Substitutions in a minibinder against a phytase-family protein

A phenylalanine on one of the target's strands is the landmark of this site: the starting minibinder hydrogen-bonds to its backbone and gathers side chains around it. The target is an Enterobacteriaceae protein of the "esterase-like activity of phytase" family, or possibly one domain of it. Every structure and outcome here is a computer prediction, untested by experiment.

Target sequence: AVQSTLDIDAKSKKKALFTRLVSFDPASGKTAMYGYPIDSAAYSKNSDAKIGDIVALDNQHILLIEQGSDKNNRMRNLIYEVDLNKASDLSGFDKPGEYPEFDDEKTLSQRGITLAQKTQVVDLRSLGWQQEKAEGLALIDSKTLAVANDNDFGVKVAMQHPVEGKTFKDYRV

Starting binder, 83 residues: SSVRVAEVAGTTVMFIDLDDDDGDSDIIILEASYDPATDTITVVVRNDDGNIFDLVIVFDPPDDDDSDGRRRIRSMTVTKRPQ

Folding the sequences together gives this model.
Amino acid sequence: AVQSTLDIDAKSKKKALFTRLVSFDPASGKTAMYGYPIDSAAYSKNSDAKIGDIVALDNQHILLIEQGSDKNNRMRNLIYEVDLNKASDLSGFDKPGEYPEFDDEKTLSQRGITLAQKTQVVDLRSLGWQQEKAEGLALIDSKTLAVANDNDFGVKVAMQHPVEGKTFKDYRV
Amino acid sequence: SSVRVAEVAGTTVMFIDLDDDDGDSDIIILEASYDPATDTITVVVRNDDGNIFDLVIVFDPPDDDDSDGRRRIRSMTVTKRPQ
Repeated sequence: AVQSTLDIDAKSKKKALFTRLVSFDPASGKTAMYGYPIDSAAYSKNSDAKIGDIVALDNQHILLIEQGSDKNNRMRNLIYEVDLNKASDLSGFDKPGEYPEFDDEKTLSQRGITLAQKTQVVDLRSLGWQQEKAEGLALIDSKTLAVANDNDFGVKVAMQHPVEGKTFKDYRV
Repeated sequence: SSVRVAEVAGTTVMFIDLDDDDGDSDIIILEASYDPATDTITVVVRNDDGNIFDLVIVFDPPDDDDSDGRRRIRSMTVTKRPQ
């Protein structure tokens, strides 16, 4: 058989169901990789999803913007809180044909792989964002997030963080 | 390409997007190695076509102005490995 390359290519052409975040500790030099699950049902292709910005809340929690055109060509800008505490370190999963990004949930569970947990903080569409791309995220203080886009002056509106009582600022023009 | 970086308590988390085209680029991060002496992370990624890229990302040193938990990227070099 001369089609072993095609078998590998066909397997590698599946849509990745999560993307990896890389962490590193400047003091120790240690690195880790965690799987961030993409909202696959919202997009025509999972590669339509992008991370607009990230900010750290603490050693185990980050905030990020999942951004991309949905299957109806409307821009999604969702701010998620992501918990890395129970996520598997994916370092070493670097062999072709064995990438966990292409495993279904059953196979991931059988391999003992846990992805990062995420909780929706806010959908910026519900705050009136239309086709703006949210690409700036900042923690102004313990209760206030600021959000900005890349194509306008951006108007930030204060909003309360639903999980921790934080106020969010949403700046748009 | 874009790299989004956040830091708290000395730990930095990164997301990497090697978008060579509008919306059809899935990457898999295969390796990451950080050198504290040069404040440099080296990352190996694979794209949808199976091509392998080496990313070298050098950070500016943290200073007192970086209280917002962000690390400034000094440079990023992307090199495609030969097939």

Each mutant is made from the best design so far, called the parent, and compared with it. All substitutions are in the binder.

1. Binder Val8, in strand 1, lies against target Ala56, Leu57 and Asp58, and Thr12, in strand 2, pairs backbones with target Phe24. Ile29, in strand 3, meets target Arg20, Val22 and Met33, and loop residue Pro36 touches target Gly29. Is the V8F, T12I, I29P, P36K mutant an improvement over the parent? Yes, a predicted improvement, and it becomes the parent. Phe8 shifts to target Asp58 and Asn59, Ile12 and Pro29 keep their predecessors' contacts, and Lys36 grazes target Pro26 and Ala27. Isoleucine may suit the aromatic neighbor and proline may stiffen the backbone, but neither effect is isolated.

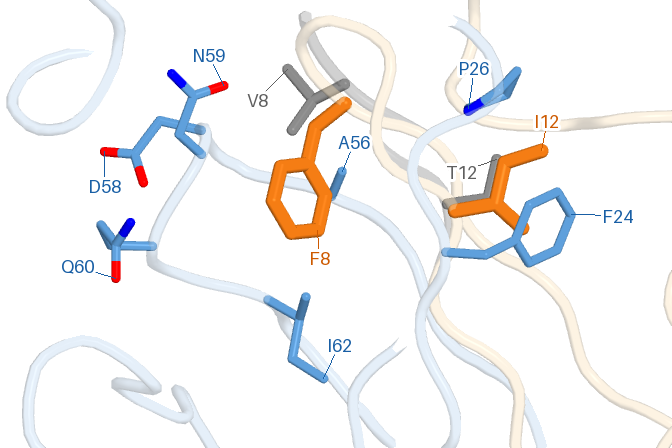
V8F and T12I, with old side chains gray, new ones orange, and target residues including Phe24, Asp58 and Asn59 blue. In every panel, a dashed line is a polar contact in that particular model; the text follows the consensus of the predictions, so the two can differ.

2. In binder strand 2, Val13 touches target Leu21 and Met14 pairs backbones with target Val22. In strand 3, Ala32 hydrogen-bonds to target Thr31 and Tyr34 rests on target Phe24 and Pro26. Are V13P, M14F, A32P and Y34H good or bad for binding? Very bad, by prediction, so the parent stays. The mutant cannot be placed reliably on the target. Proline lacks a backbone NH, so the new prolines plausibly disrupt these strands.

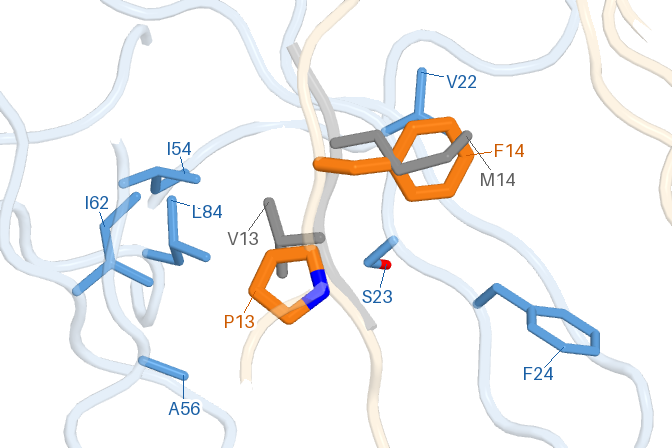
M14F and V13P beside target Val22, Ser23, Phe24 and Ile54.

3. Binder Leu30, in strand 3, sits against target Asp94 and Tyr99, while loop residue Asp68 has no lasting contact. Do L30R and D68N improve binding, or are they a liability? They are a predicted liability and are dropped. Arg30 hydrogen-bonds to both of leucine's partners, Asn68 skims target Val55, Leu139 and Arg172, and binder Ile28 loses target Arg20. The new hydrogen bonds may not repay the lost nonpolar packing.

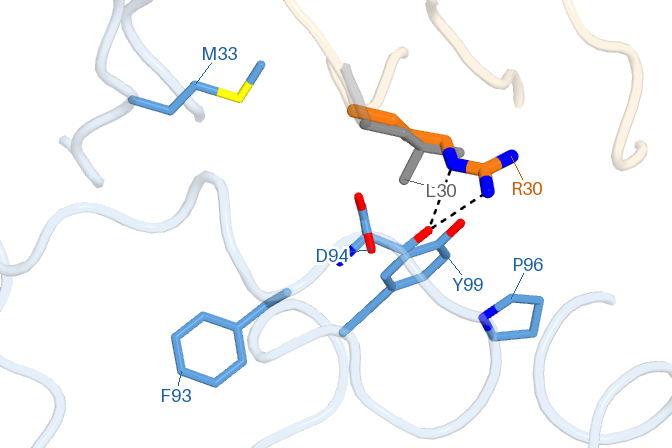
L30R among target Phe93, Asp94 and Tyr99.

4. Binder Leu30 still touches target Asp94 and Tyr99, and Lys36 brushes target Pro26 and Ala27. Do L30M and K36G strengthen or weaken the complex? They are computed to do neither, and the parent stays. Met30 keeps the same packing, while Gly36 makes no steady contact. A similarly sized nonpolar chain seems adequate at 30, and the lysine appears to add little.

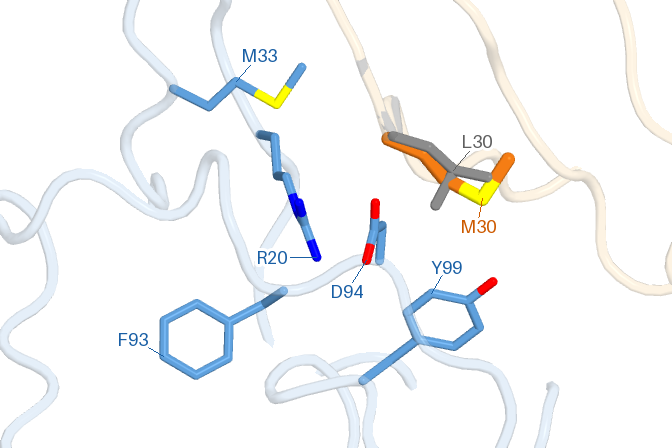
L30M near target Met33, Asp94 and Tyr99.

5. Binder Arg4, in strand 1, hydrogen-bonds to the backbone of target Gly52 and lies along Asp53 and Ile54. Binder Phe15, in strand 2, covers target Thr19, Leu21 and Ile51. Is the R4K, F15E mutant an improvement over the parent? Yes, it is predicted to be, and both substitutions carry forward. Lys4 preserves arginine's contacts, and Glu15 keeps target Leu21 and Ile51 but not Thr19. These contacts do not explain the gain.

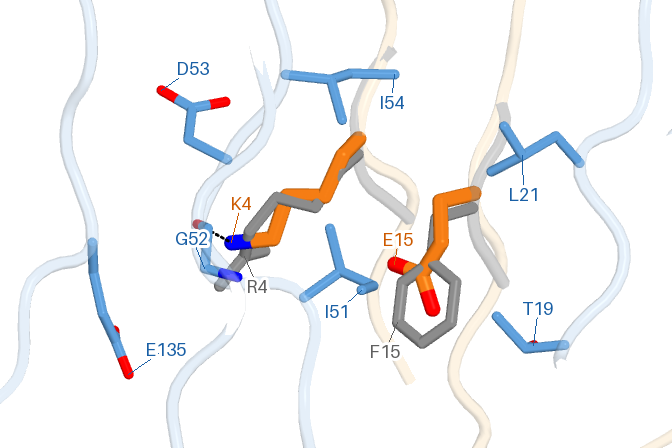
R4K and F15E with target Leu21, Ile51, Gly52 and Asp53.

6. Binder Asp17, in strand 2, only just reaches target Lys50, and Lys36 grazes target Pro26 and Ala27. Are D17K and K36R good or bad for binding? Bad, as modelled, so neither is kept. Lys17 brushes target Ala49, and Arg36 makes the same faint contacts as lysine. Reversing a charge near target Lys50 may be the cost, though such light contacts are thin evidence.

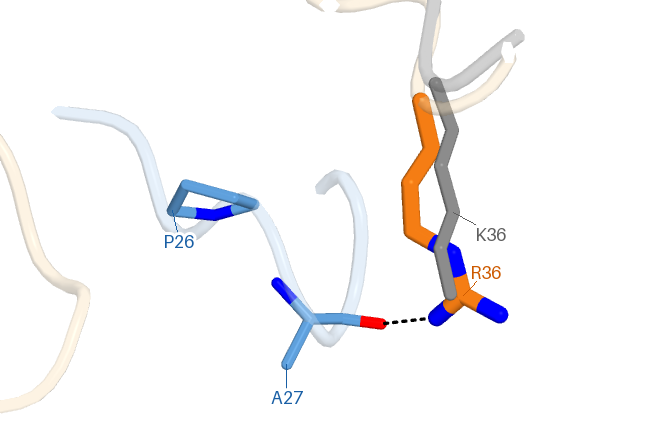
K36R beside target Pro26 and Ala27.

7. Binder Glu15 touches target Leu21 and Ile51, and Phe59, in strand 5, leans on target Phe24. Binder Pro29 hydrogen-bonds through its backbone to target Arg20 and fits against Val22 and Met33. Do E15D, P29N and F59N improve binding, or are they a liability? They are a large predicted liability, and the parent stands. Asp15 keeps its partners, but Asn29 retains only a trace of contact with target Arg20, as does Asn59 with target Phe24. Polar amides probably replace nonpolar rings poorly on these surfaces.

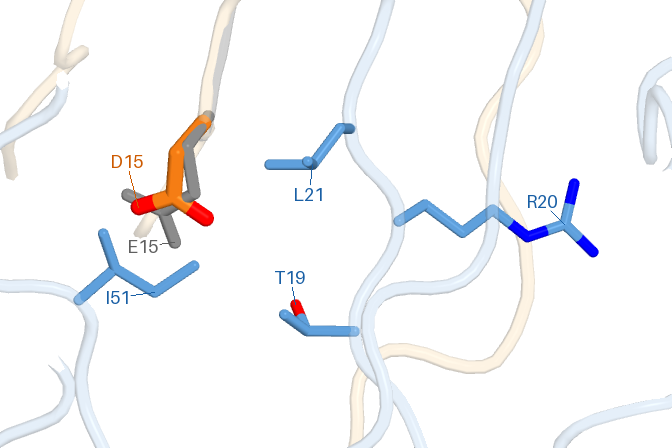
E15D near target Thr19, Leu21 and Ile51.

8. Binder Ile12 contacts target Phe24 and Pro26, and Ile41, in binder strand 4, meets the same phenylalanine. Do I12T and I41L strengthen or weaken the complex? They weaken the modelled complex and are dropped. Both new residues still touch target Phe24. Thr12 gains a backbone hydrogen bond to target Ser23 but loses Pro26, and binder Met14 loses its packing against target Val22. Less nonpolar surface at 12 or altered branching at 41 could be responsible.

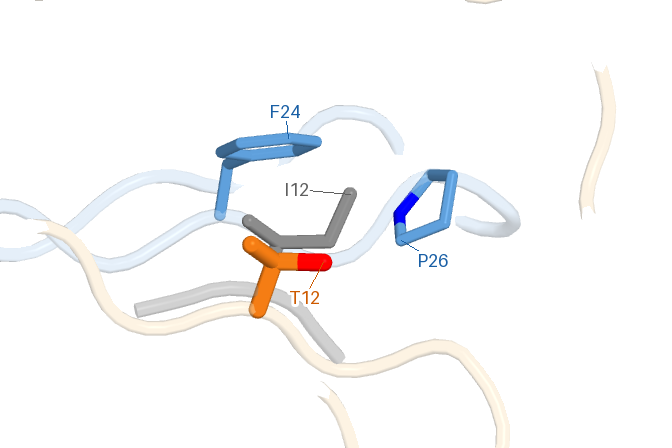
I12T beside target Phe24 and Pro26.

9. In binder strand 1, Lys4 hydrogen-bonds to target Gly52 and Ala6 lies against target Ile54, Val55 and Ala56. In strand 3, Leu30 touches target Asp94 and Tyr99, and Ala32 meets target Thr31. Is the K4Q, A6S, L30F, A32V mutant an improvement over the parent? No, it is predicted to be a long step backward and is discarded. Gln4 loses the hydrogen bond, Ser6 adds one to target Ala56, Phe30 keeps leucine's partners, and Val32 adds target Val22 and Met33. Removing a positive charge beside target Asp53 may outweigh the added contacts, though any of the substitutions could contribute.

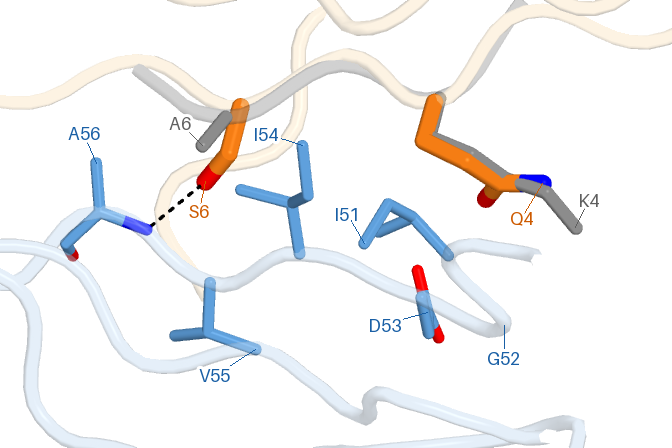
K4Q and A6S along target Gly52 through Ala56.

10. Binder Ala6 rests on target Ile54, Val55 and Ala56, and binder Pro29 on target Arg20, Val22 and Met33. Are A6K and P29A good or bad for binding? Very bad, the prediction says, and the parent stays. Lys6 loses target Ala56, while Ala29 keeps its backbone hydrogen bond but packs against target Met33 alone. Lysine may be too long and polar for its spot, and alanine too small to replace proline.

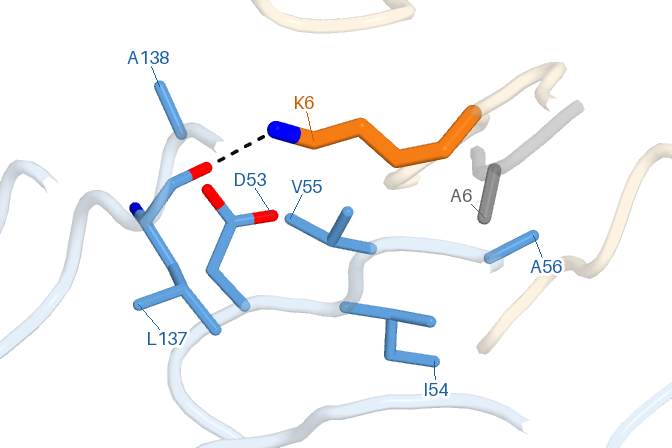
A6K near target Ile54, Val55 and Ala56.

11. Binder Glu7, in strand 1, grazes target Ala56, and Ile41 touches target Phe24. Ile28, in strand 3, nestles among target Arg20, Tyr99, Glu101 and Phe102. Do E7Y, I28R and I41F improve binding, or are they a liability? They are computed to be a serious liability and are dropped. Tyr7 remains peripheral, and Phe41 adds target Val22. Arg28 forms salt bridges with target Asp9 and Glu101 but leaves Arg20 and Phe102. Salt bridges may not compensate for isoleucine's fit, or the ring at 41 may crowd binder Met14, which loses its packing against target Val22.

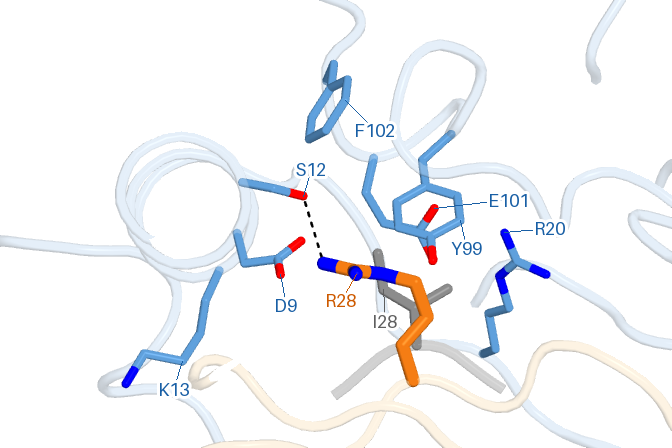
I28R among target Asp9, Tyr99, Glu101 and Phe102.

12. Binder Ala6 and Phe8 together run along target Ile54 through Asn59. In the binder's loops, Asp24 forms a salt bridge with target Lys45, and Arg70 with target Asp53. Do A6M, F8L, D24N and R70N strengthen or weaken the complex? They are predicted to weaken it greatly, and none is kept. Met6 and Leu8 reach target Ile62, Asn24 moves to target Ser47 and Lys50, and Asn70 loses steady contact. The missing salt bridges or the changed packing of strand 1 could account for this.

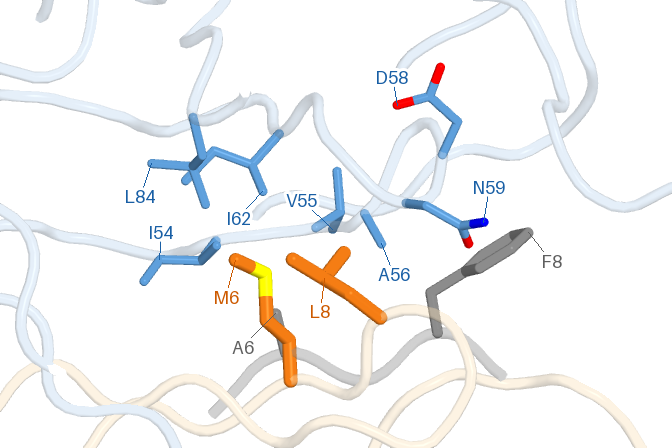
F8L and A6M with target Ala56, Asn59 and Ile62.

13. Binder Ile12 and Tyr34 both touch target Phe24 and Pro26, while binder Pro29 meets target Arg20, Val22 and Met33. Is the I12T, P29K, Y34R mutant an improvement over the parent? No, it is a major predicted step backward, and the parent remains. No trustworthy bound arrangement emerges, so new contacts are unknown. Long, charged side chains probably suit these largely nonpolar patches poorly.

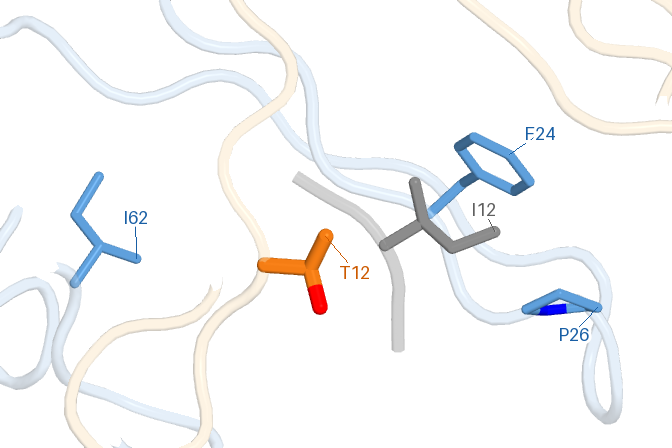
I12T near target Phe24, Pro26 and Ile62, with the mutant laid onto the parent's pose.

14. Binder Phe8 lies along target Leu57 through Asn59, and Asp24 pairs with target Lys45. Pro29 sits on the patch around target Val22, and Tyr34 on target Phe24 and Pro26. Are F8L, D24E, P29F and Y34H good or bad for binding? Very bad, as computed, so all are dropped. Leu8 slides to target Asn59 through Ile62, and Glu24 loses the salt bridge. Phe29 keeps proline's contacts, and His34 adds target Gly29. The changes at 8 and 24 echo mutant 12, suggesting a shared cause, although lost rigidity at 29 may also matter.

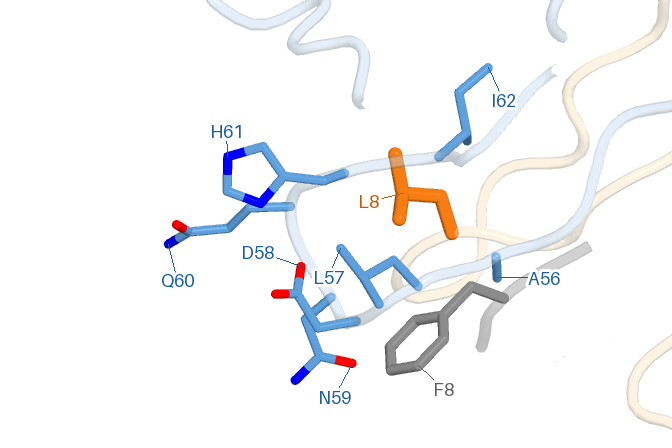
F8L beside target Ala56 through Ile62.

15. Binder Val5, in strand 1, brushes target Ile54. In strand 2, Val13 contacts target Leu21 and Ile16 grazes target Val22. Do V5M, V13I and I16F improve binding, or are they a liability? They improve predicted binding, and this mutant becomes the parent. Met5 stays marginal, Ile13 lightly touches a wider area including target Leu21, Ile54 and Ile62, and Phe16 settles against target Val22 as binder Met14 loses that packing. Binder Arg46 gains target Phe102 and binder Arg71 gains target Pro26, although Arg70 loses its salt bridge. Larger nonpolar side chains may fill the interface better.

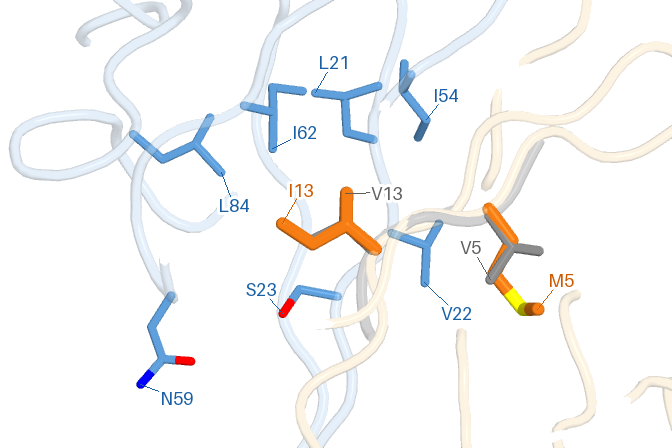
V13I and V5M among target Leu21, Ile54 and Ile62.

16. Binder Phe8 touches target Leu57, Asp58, Asn59 and Arg172. Glu31, in binder strand 3, lies near the like-charged target Asp94, and loop residue Arg71 rests on target Pro26. Do F8V, E31D and R71S strengthen or weaken the complex? They sharply weaken the modelled complex, and the parent stays. Val8 falls back to target Ala56 through Asp58, Asp31 remains near the same negative charge, and Ser71 has no lasting contact. The shorter reach at 8 and 71 is a likely cause.

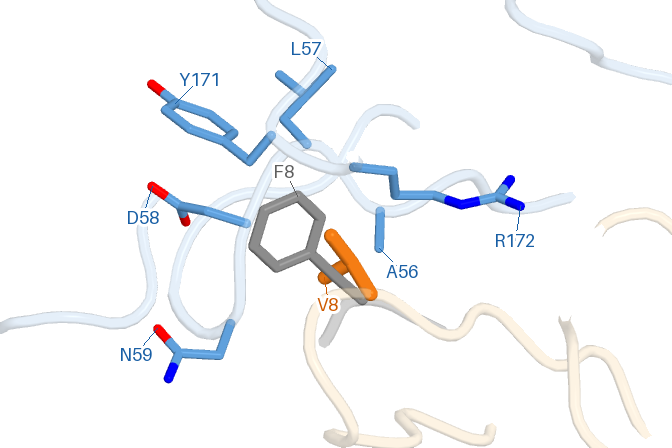
F8V near target Leu57, Asp58, Asn59 and Arg172.

The best design is mutant 15, predicted to bind far better than the start. It carries R4K, V5M, V8F, T12I, V13I, F15E, I16F, I29P and P36K.

Final binder: SSVKMAEFAGTIIMEFDLDDDDGDSDIIPLEASYDKATDTITVVVRNDDGNIFDLVIVFDPPDDDDSDGRRRIRSMTVTKRPQ

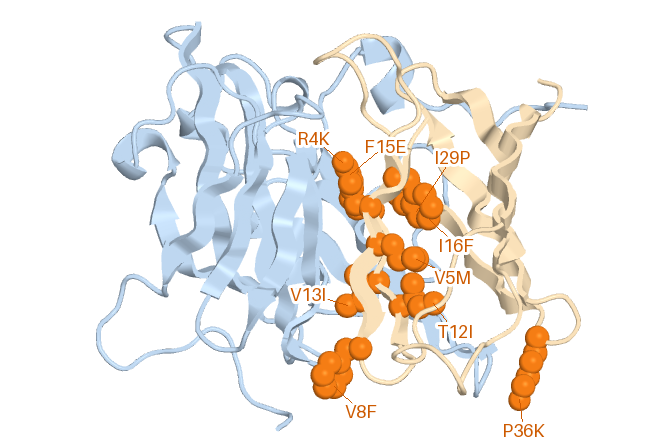
The whole final complex, with the target pale blue, the binder pale orange, and side chains that differ from the start as orange spheres.

The predictions favor a binder whose positions 12 and 14 pair backbones with target Phe24 and Val22, surrounded by nonpolar or aromatic side chains: binder Ile12, Met14, Phe16, Tyr34, Ile41 and Phe59. In strand 3, they favor Ile28 against target Tyr99 and Phe102, proline at 29 against target Arg20, Val22 and Met33, and leucine or methionine at 30. In strand 1, they favor lysine at 4 beside target Gly52 and Asp53, a small alanine at 6, and phenylalanine at 8 reaching target Asn59. Binder position 15 accepts glutamate, and 36 can apparently do without a side chain.

The predictions disfavor prolines at binder positions 13 and 32, polar replacements at 6, 28, 29, 30 and 59, and smaller side chains at 8. New hydrogen bonds and salt bridges repeatedly accompany poorer results when packing is lost. Because every mutant combines substitutions, each preference at a single position remains an inference.